Researcher: The target is an ASCH domain-containing protein from Nostocales, and the binder is a nanobody, numbered sequentially along its chain.

Target sequence: MIMFENILMLSIKPKYAAMILSGEKKVELRRVRTRLKHGDLVLVYVSSPIKALVATFQVDNIVQSEIKAIPKDLNDFWTRIENIAGISCHEYKTYYNNASTIVAIFIKNLKELNDPIELETLRATIPRFQPPQSYRYLKHSEIQLFESLIQDISVISPTKK

Starting nanobody: QVQLVESGGGLVQAGGSLRLSCAASGRTFRIYWMGWFRQAPGKEREFVAAIFVYDDFSYYADSVKGRFTISRDNAKNTVYLQMNSLKPEDTAVYYCAARGGMGVPTNPSSADYWGQGTQVTVSS

Modelled complex:
Amino acid sequence: MIMFENILMLSIKPKYAAMILSGEKKVELRRVRTRLKHGDLVLVYVSSPIKALVATFQVDNIVQSEIKAIPKDLNDFWTRIENIAGISCHEYKTYYNNASTIVAIFIKNLKELNDPIELETLRATIPRFQPPQSYRYLKHSEIQLFESLIQDISVISPTKK
Amino acid sequence: QVQLVESGGGLVQAGGSLRLSCAASGRTFRIYWMGWFRQAPGKEREFVAAIFVYDDFSYYADSVKGRFTISRDNAKNTVYLQMNSLKPEDTAVYYCAARGGMGVPTNPSSADYWGQGTQVTVSS
């Protein structure tokens, strides 16, 4: 029985989504903290020009840490992820230049949808749907609608204590 | 429906070069990958190269890396395979393939559309 504490829709640029779905990229890097925990479900929305929901994954591990003004800490983390980050060392350093936080979302149970669900279909099915700029959480009212769109997702409402 | 039409096959001496083309037509807006497979007589169809149509992200089989280059002309919905330093082992029917999923199609079962193939023969 699978229970998802959070369901997050994550916006990813086309190249990086292709790298994830090709197995080359296994960690997604961000600079803004999330509520994600191990096992949480992520919906992969691919930005322009694709503008479609293409896949789901679960969080395998998540690292959320403050970046100190010490380049050695960034270099140490890079050596742990360089083979699975899907970016160059230069891109990594540029991305975290002047950033205060590193967020690393490790990917497991990646599932590609049989057909991408285009933005027009999302808007027709989900009232007032807005694609995320970076990410957003699904509202409870959206869960059953997404279940109908994504048939290979077992959608279980979060259990409140 | 997507139709794929290959051209550019032929006979060439070892060490030579050849350029294959594959033109896509039909409902191409759902195609994320285009690429090439090849099949030598008595062998299974094998992956050669693929390119993501929205970026210069491409994959190559190890046996052709450094010798073959895949490229795309977005305006023409056409992909090219530039084959340099050809070897007799490159002799095969080359098939254009396309996929509507985001993952690279390195297995024949991952491809959604196929061309009819073009023969490439590399003589000693």

Modeller: All structures here are computer-generated, and the effects on binding are predicted by evaluating those interfaces, not measured.

Researcher: The first step is V104A, in CDR3. What happens?

Modeller: It ranks better and becomes the template, the design that further swaps build on. Valine rests against S22 in a target helix and hydrogen-bonds to it through the backbone. Alanine gives up the packing but keeps the bond, while binder F57 loses contact with target E24. A smaller side chain may let the loop sit more comfortably against the helix.

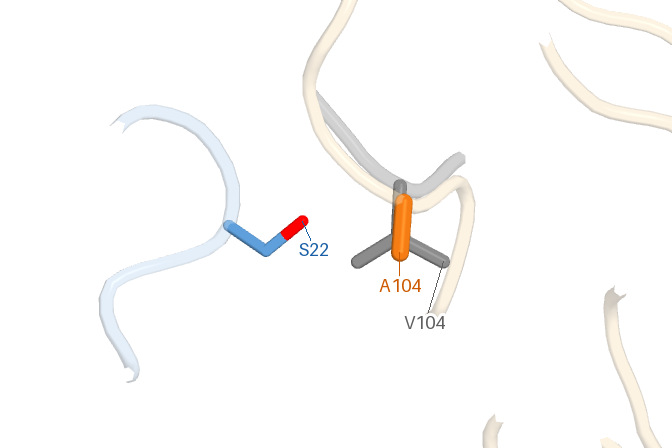
V104A beside target S22, with the old side chain in gray, the new one in orange and target residues in blue. The close-ups each come from a single predicted structure, whose polar contacts are dashed; the text follows the consensus of the predictions, so the two can differ.

Researcher: What about G103S, next door?

Modeller: The predicted effect is negative. Glycine only grazes target L21, S22 and E112, whereas serine leans on L21 and hydrogen-bonds to E112 through both backbone and side chain. Elsewhere, binder D56 gains a salt bridge to target K15, but binder R30 loses its bridge to target D115. The added bonds do not explain the decline; perhaps serine shifts how the loops sit.

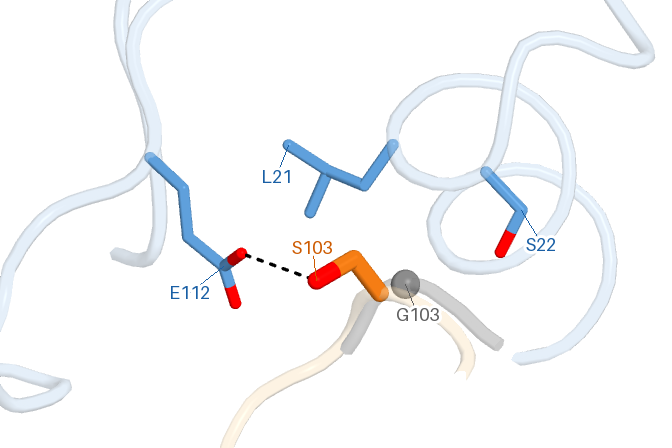
G103S with target L21, S22 and E112.

Researcher: How does W33R/M102L/A104P/N107G fare?

Modeller: It ranks far worse. In CDR1, arginine turns a marginal contact into hydrogen bonds with target S22 and the backbone of A18. However, M102 reaches across a hydrophobic patch of target A17, A18, L21, V46, I50 and V54, and leucine here retains only V54, plus the backbone bond to target E112. Proline, which has no amide hydrogen to donate, touches S22 without alanine's bond. Position 107 stays off the target. No single swap can be blamed.

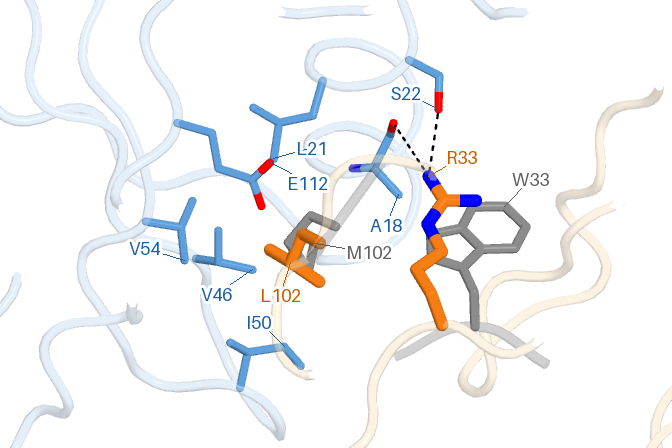
M102L and W33R among target A18, L21, S22, V46, I50, V54 and E112.

Researcher: And Y59T, in CDR2?

Modeller: It ranks about the same, so the template keeps tyrosine. The ring lies against target S22 and E24, with a hydrogen bond to E24. Threonine also carries a hydroxyl and preserves that bond, while binder F57 picks up packing against S22 and E24. That suggests the ring is dispensable when a neighbour covers for it.

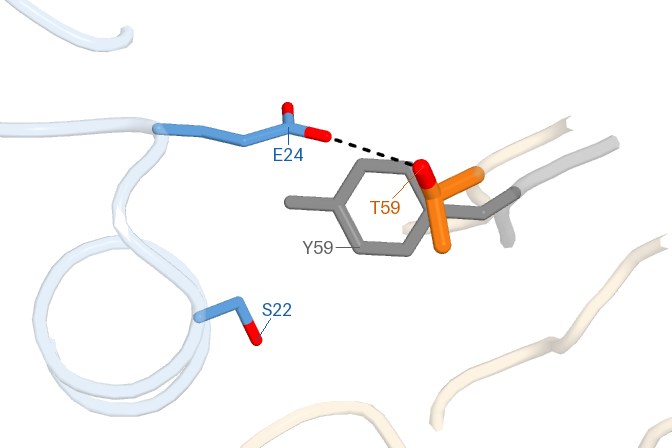
Y59T near target S22 and E24.

Researcher: What does A104L do?

Modeller: It makes a much poorer predicted binder. Leucine touches target A18, M19, S22 and E24, and the backbone bond moves from S22 to A18. Meanwhile CDR2 loses contacts: F52 with target A18, Y54 with target P49, and D55 with target K15. The larger side chain appears to win its contacts by displacing the rest of the interface.

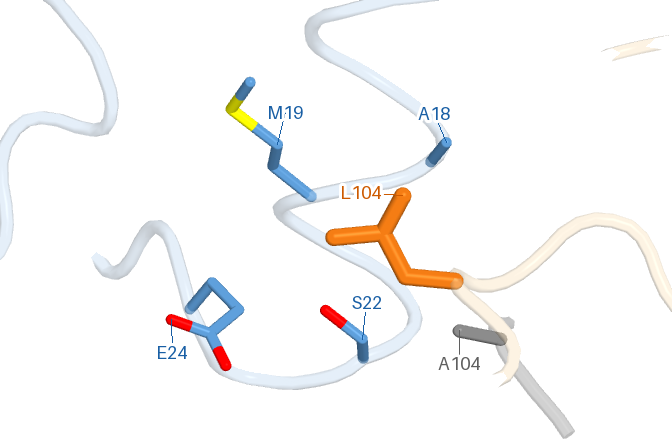
A104L against target A18, M19, S22 and E24.

Researcher: Next is R30S/F52V/F57P/G101H, spanning all the CDRs.

Modeller: That ranks far worse, and the complex cannot be placed reliably. In the template, R30 pairs with target D115, F52 covers target P14 and A18, F57 covers target K15, A18 and M19, and G101 brushes target E112. Removing a charge and both rings from those sites could well be costly, but the individual effects are unknown.

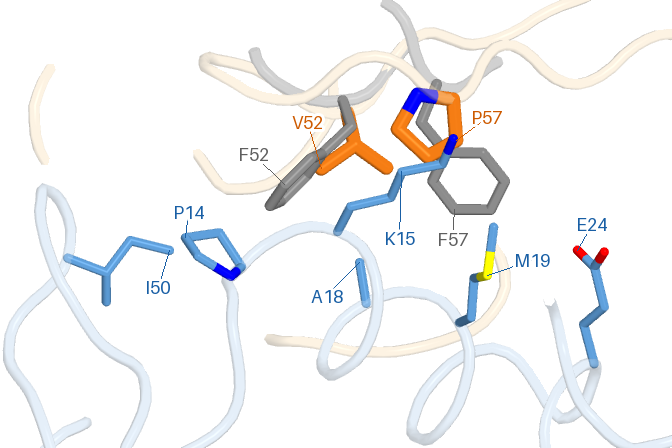
F57P and F52V, laid onto the template's pose, near target P14, K15, A18, M19, E24 and I50.

Researcher: Suppose the swap is G103E?

Modeller: It is expected to reduce affinity sharply. Where glycine hardly meets the target, glutamate presses on L21 and brings its negative charge close to target E112. Repulsion probably adds to the difficulty of fitting a longer side chain here. As with serine, the bridge from binder R30 to target D115 disappears.

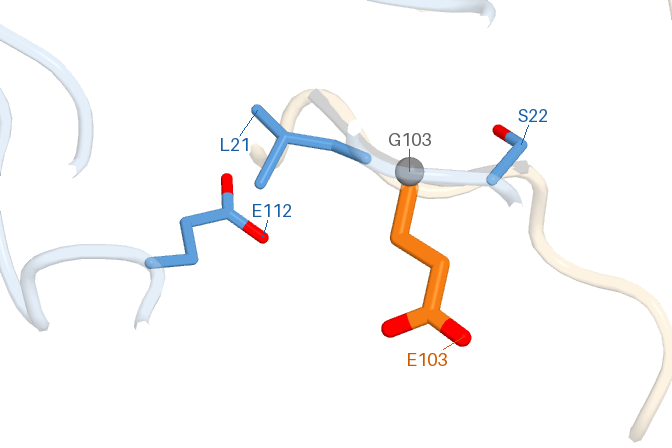
G103E with target L21, S22 and E112.

Researcher: How about S58T/M102L/A104P/P105M?

Modeller: The predicted effect is strongly negative. Positions 58 and 105 have no lasting target contact before or after. L102 reaches just L21 and V54 of methionine's patch and lacks the backbone bond to target E112, while P104 again touches target S22 without bonding to it. M102L/A104P has now appeared in two poor designs, though neither separates those swaps.

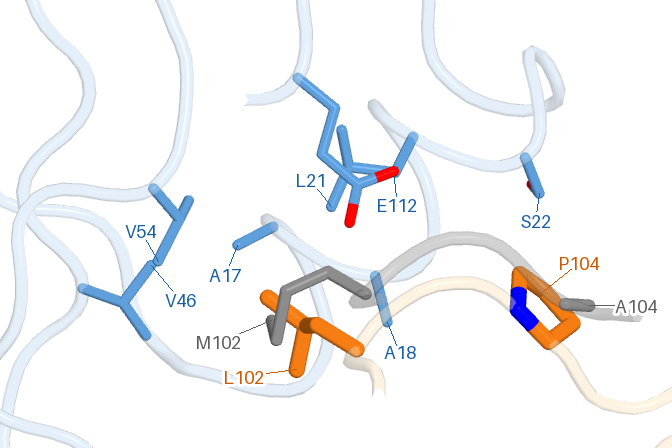
M102L and A104P among target A17, A18, L21, S22, V46, V54 and E112.

Researcher: What comes of R99L, in CDR3?

Modeller: It ranks far worse. Arginine forms a salt bridge with E112, on a target strand, and leucine makes no stable contact at all. Binder G103 gains a backbone bond to E112, but A104 loses its bond to target S22 and M102 slips off target I50. The charge pair seems to help position this version of the loop.

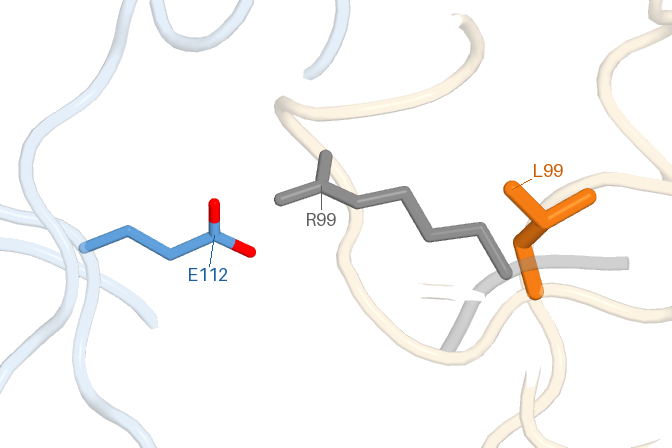
R99L and target E112.

Researcher: And Y32L, in CDR1?

Modeller: That is a poorer predicted binder. Tyrosine lies against I50 and P116, both in target loops, while leucine only skims I50. Binder M102 also loses I50, and R30 loses target D115. A broad, flat ring probably spans these nonpolar residues better than a shorter, branched side chain.

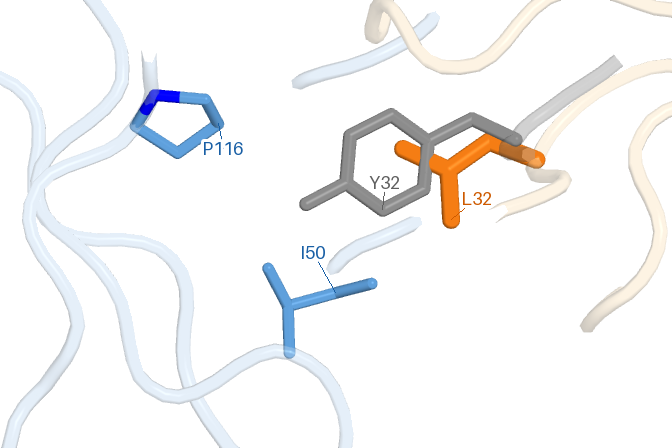
Y32L near target I50 and P116.

Researcher: Back in CDR2, what does F57D give?

Modeller: A large predicted loss, with no dependable binding arrangement. Phenylalanine covers K15, A18 and M19 on the target helix. Aspartate might seem a partner for the lysine, but much of this surface is nonpolar and target E24 is nearby. Burying a negative charge there is likely unfavorable, though the uncertain structure cannot confirm it.

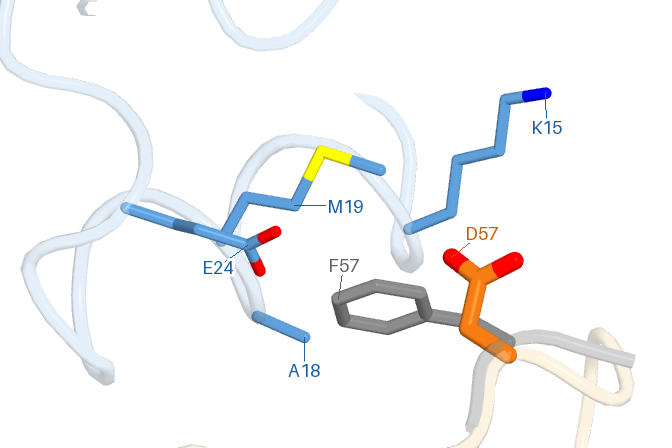
F57D with target K15, A18, M19 and E24.

Researcher: How does Y32F/D55E/G101V/A104V compare?

Modeller: It ranks far below the template. F32 preserves the contacts with target I50 and P116, E55 still meets target K15, and V101 settles against target E112 where glycine scarcely reached. V104 touches target S22, this time without the backbone bond. Valine is already known to rank below alanine there, so it may contribute, but these contacts do not account for so large a drop.

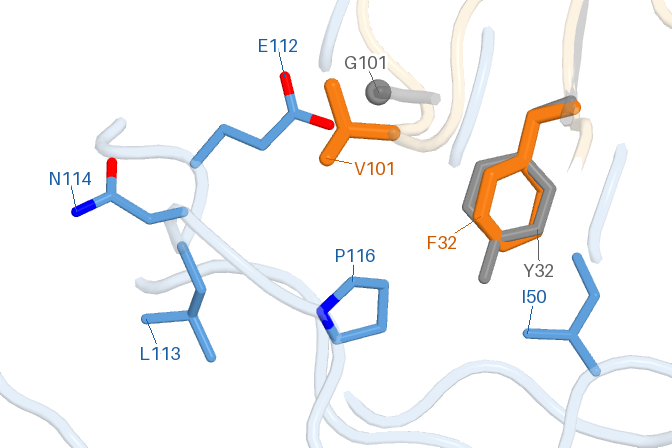
Y32F and G101V near target I50, E112, L113, N114 and P116.

Researcher: What about a polar swap, A104Q?

Modeller: It is a much poorer predicted binder. Glutamine keeps the backbone bond to target S22 and adds packing there, while binder Y59 loses its contact with that serine. Valine, leucine and glutamine all trail alanine, which points to size as the problem, whatever the polarity.

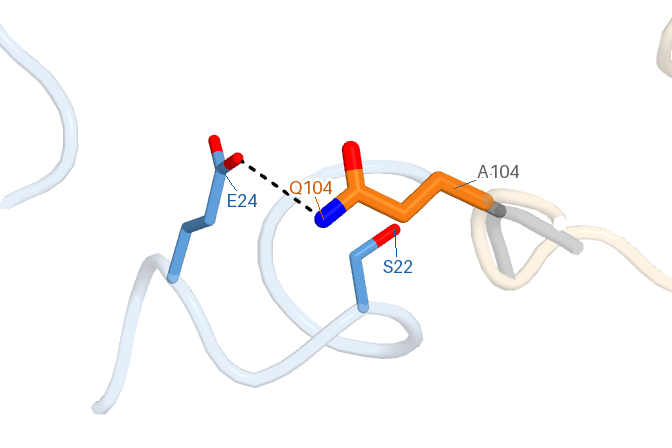
A104Q beside target S22 and E24.

Researcher: Now take Y32A/F57M/Y59T/G103L.

Modeller: It ranks far worse, and its placement on the target is too uncertain to read contacts from. The swaps remove the rings that meet target I50 and P116, the K15 to M19 stretch, and S22 and E24, while adding bulk near target L21. Y59T is neutral alone, but F57 appears to compensate in that design, and here it is replaced too.

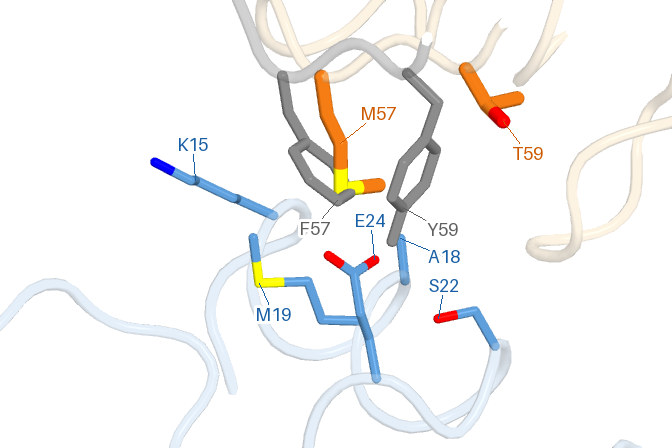
F57M and Y59T with target K15, A18, M19, S22 and E24.

Researcher: What is the effect of F57L?

Modeller: It is expected to enhance affinity, and it joins A104 in the template. Leucine gives up phenylalanine's contact with target K15 but stays against A18 and M19, and binder M102 now reaches target P14. Taken with the aspartate result, this suggests the site suits a hydrophobic side chain, and that a compact one may seat better than a ring.

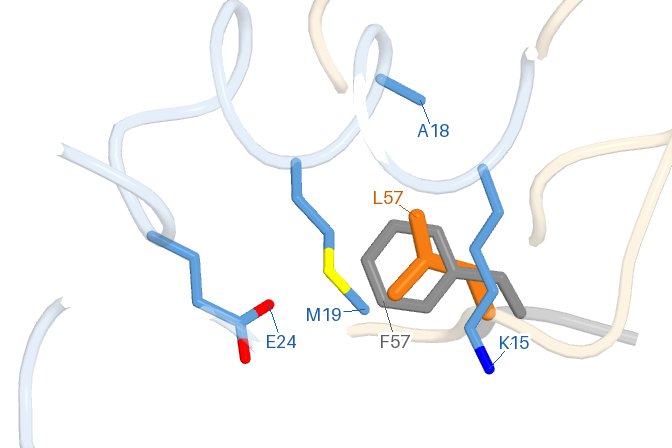
F57L against target K15, A18, M19 and E24.

Researcher: From that template, how does F52W/Y54F/G103E/S109W do?

Modeller: The predicted effect is strongly negative, and no trustworthy complex emerges. Tryptophan enlarges a ring that sits on target P14, K15 and A18. Binder Y54, against target P49 and I50, loses its hydroxyl, and S109 has no regular target contact to begin with. G103E is the obvious suspect, given its earlier result alone, but the other swaps cannot be cleared.

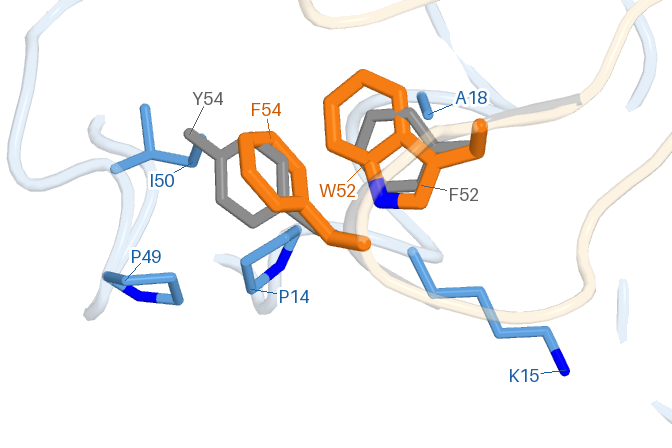
Y54F and F52W, laid onto the template's pose, near target P14, K15, A18, P49 and I50.

Researcher: And V53L/G100R/G101L/M102L?

Modeller: It ranks better, and the whole set enters the template. Position 53 stays out of contact. R100 forms a salt bridge with target D115, which glycine cannot do, and L101 lies against target E112 and P116, where glycine offered almost nothing. L102 keeps target L21, V46 and the backbone bond to E112, gaining I50 while giving up P14, A17, A18 and V54.

The new contacts plausibly outweigh that narrower coverage, though no swap is isolated. Evidently M102L can belong to a good design, here with alanine instead of proline at 104.

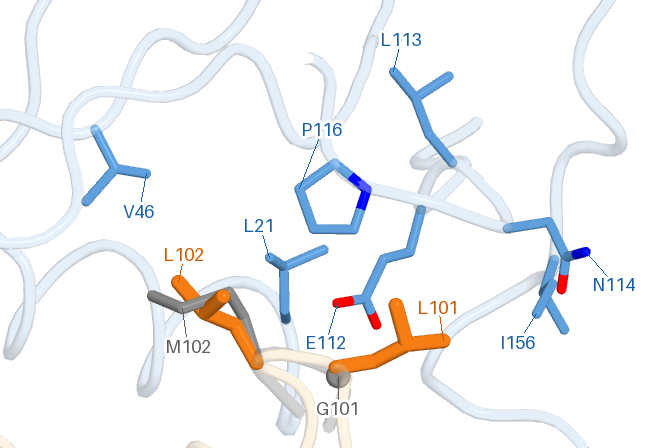
M102L and G101L among target L21, V46, E112, L113, N114 and P116.

Researcher: What does D55G/G103A/N107S/S110D do?

Modeller: The ranking is essentially unchanged, and the template stays. G55 drops aspartate's contact with target K15, which binder F52 picks up. A103 retains the backbone bond to target E112 that glycine makes in this template, and adds contact with target L21. Positions 107 and 110 remain off the target. A methyl group at 103 thus seems tolerable in this combination, although gains and losses could be cancelling.

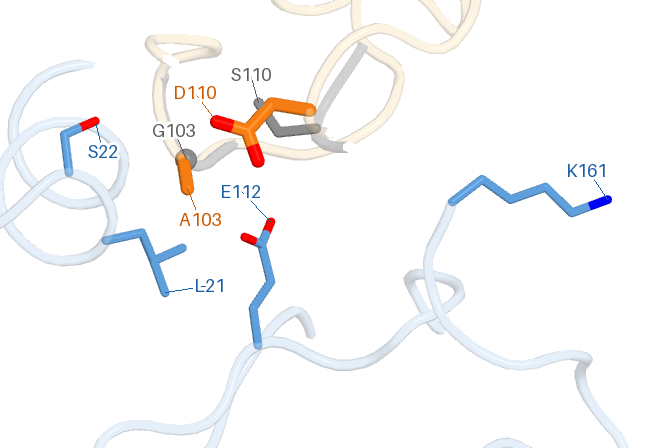
G103A and S110D with target L21, S22, E112 and K161.

Researcher: Which design comes out best overall?

Modeller: The one carrying V53L/F57L/G100R/G101L/M102L/V104A. It ranks far better than the start, and its interface is predicted with confidence.

Final nanobody: QVQLVESGGGLVQAGGSLRLSCAASGRTFRIYWMGWFRQAPGKEREFVAAIFLYDDLSYYADSVKGRFTISRDNAKNTVYLQMNSLKPEDTAVYYCAARRLLGAPTNPSSADYWGQGTQVTVSS

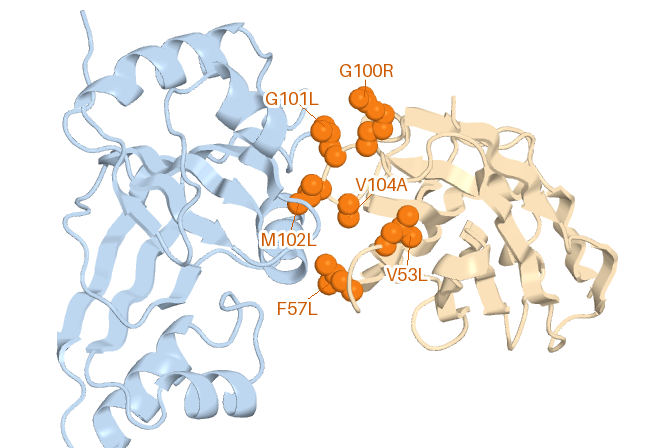
The whole final complex, with the target in pale blue, the binder in pale orange and side chains that differ from the start as orange spheres.

Researcher: So what does this target want from a binder?

Modeller: The predictions favor hydrophobic cover for the target helix and the patch beside it. Binder F52 covers P14 and A18, L57 covers A18 and M19, and residue 102, leucine in the best design, reaches L21, V46 and I50. Rings at binder 32 and 54 also meet target I50, and the ring at 32 outranks leucine. Binder 59 offers a hydroxyl to target E24, from either tyrosine or threonine.

Near the acidic target residues E112 and D115, they favor arginine in CDR3. R99 matters in the earlier template, although the salt bridge seen in the final interface runs from R100 to D115, with L101 alongside on E112 and P116. The tip of the loop does best with small residues, glycine or possibly alanine at 103 and alanine at 104, with its backbone bonding to target E112 and S22.

The predictions argue against bulk at 104, serine or glutamate at 103, aspartate at 57, and stripping several interface rings at once. Extra contacts at one position are no sure gain, especially when neighbouring residues lose theirs.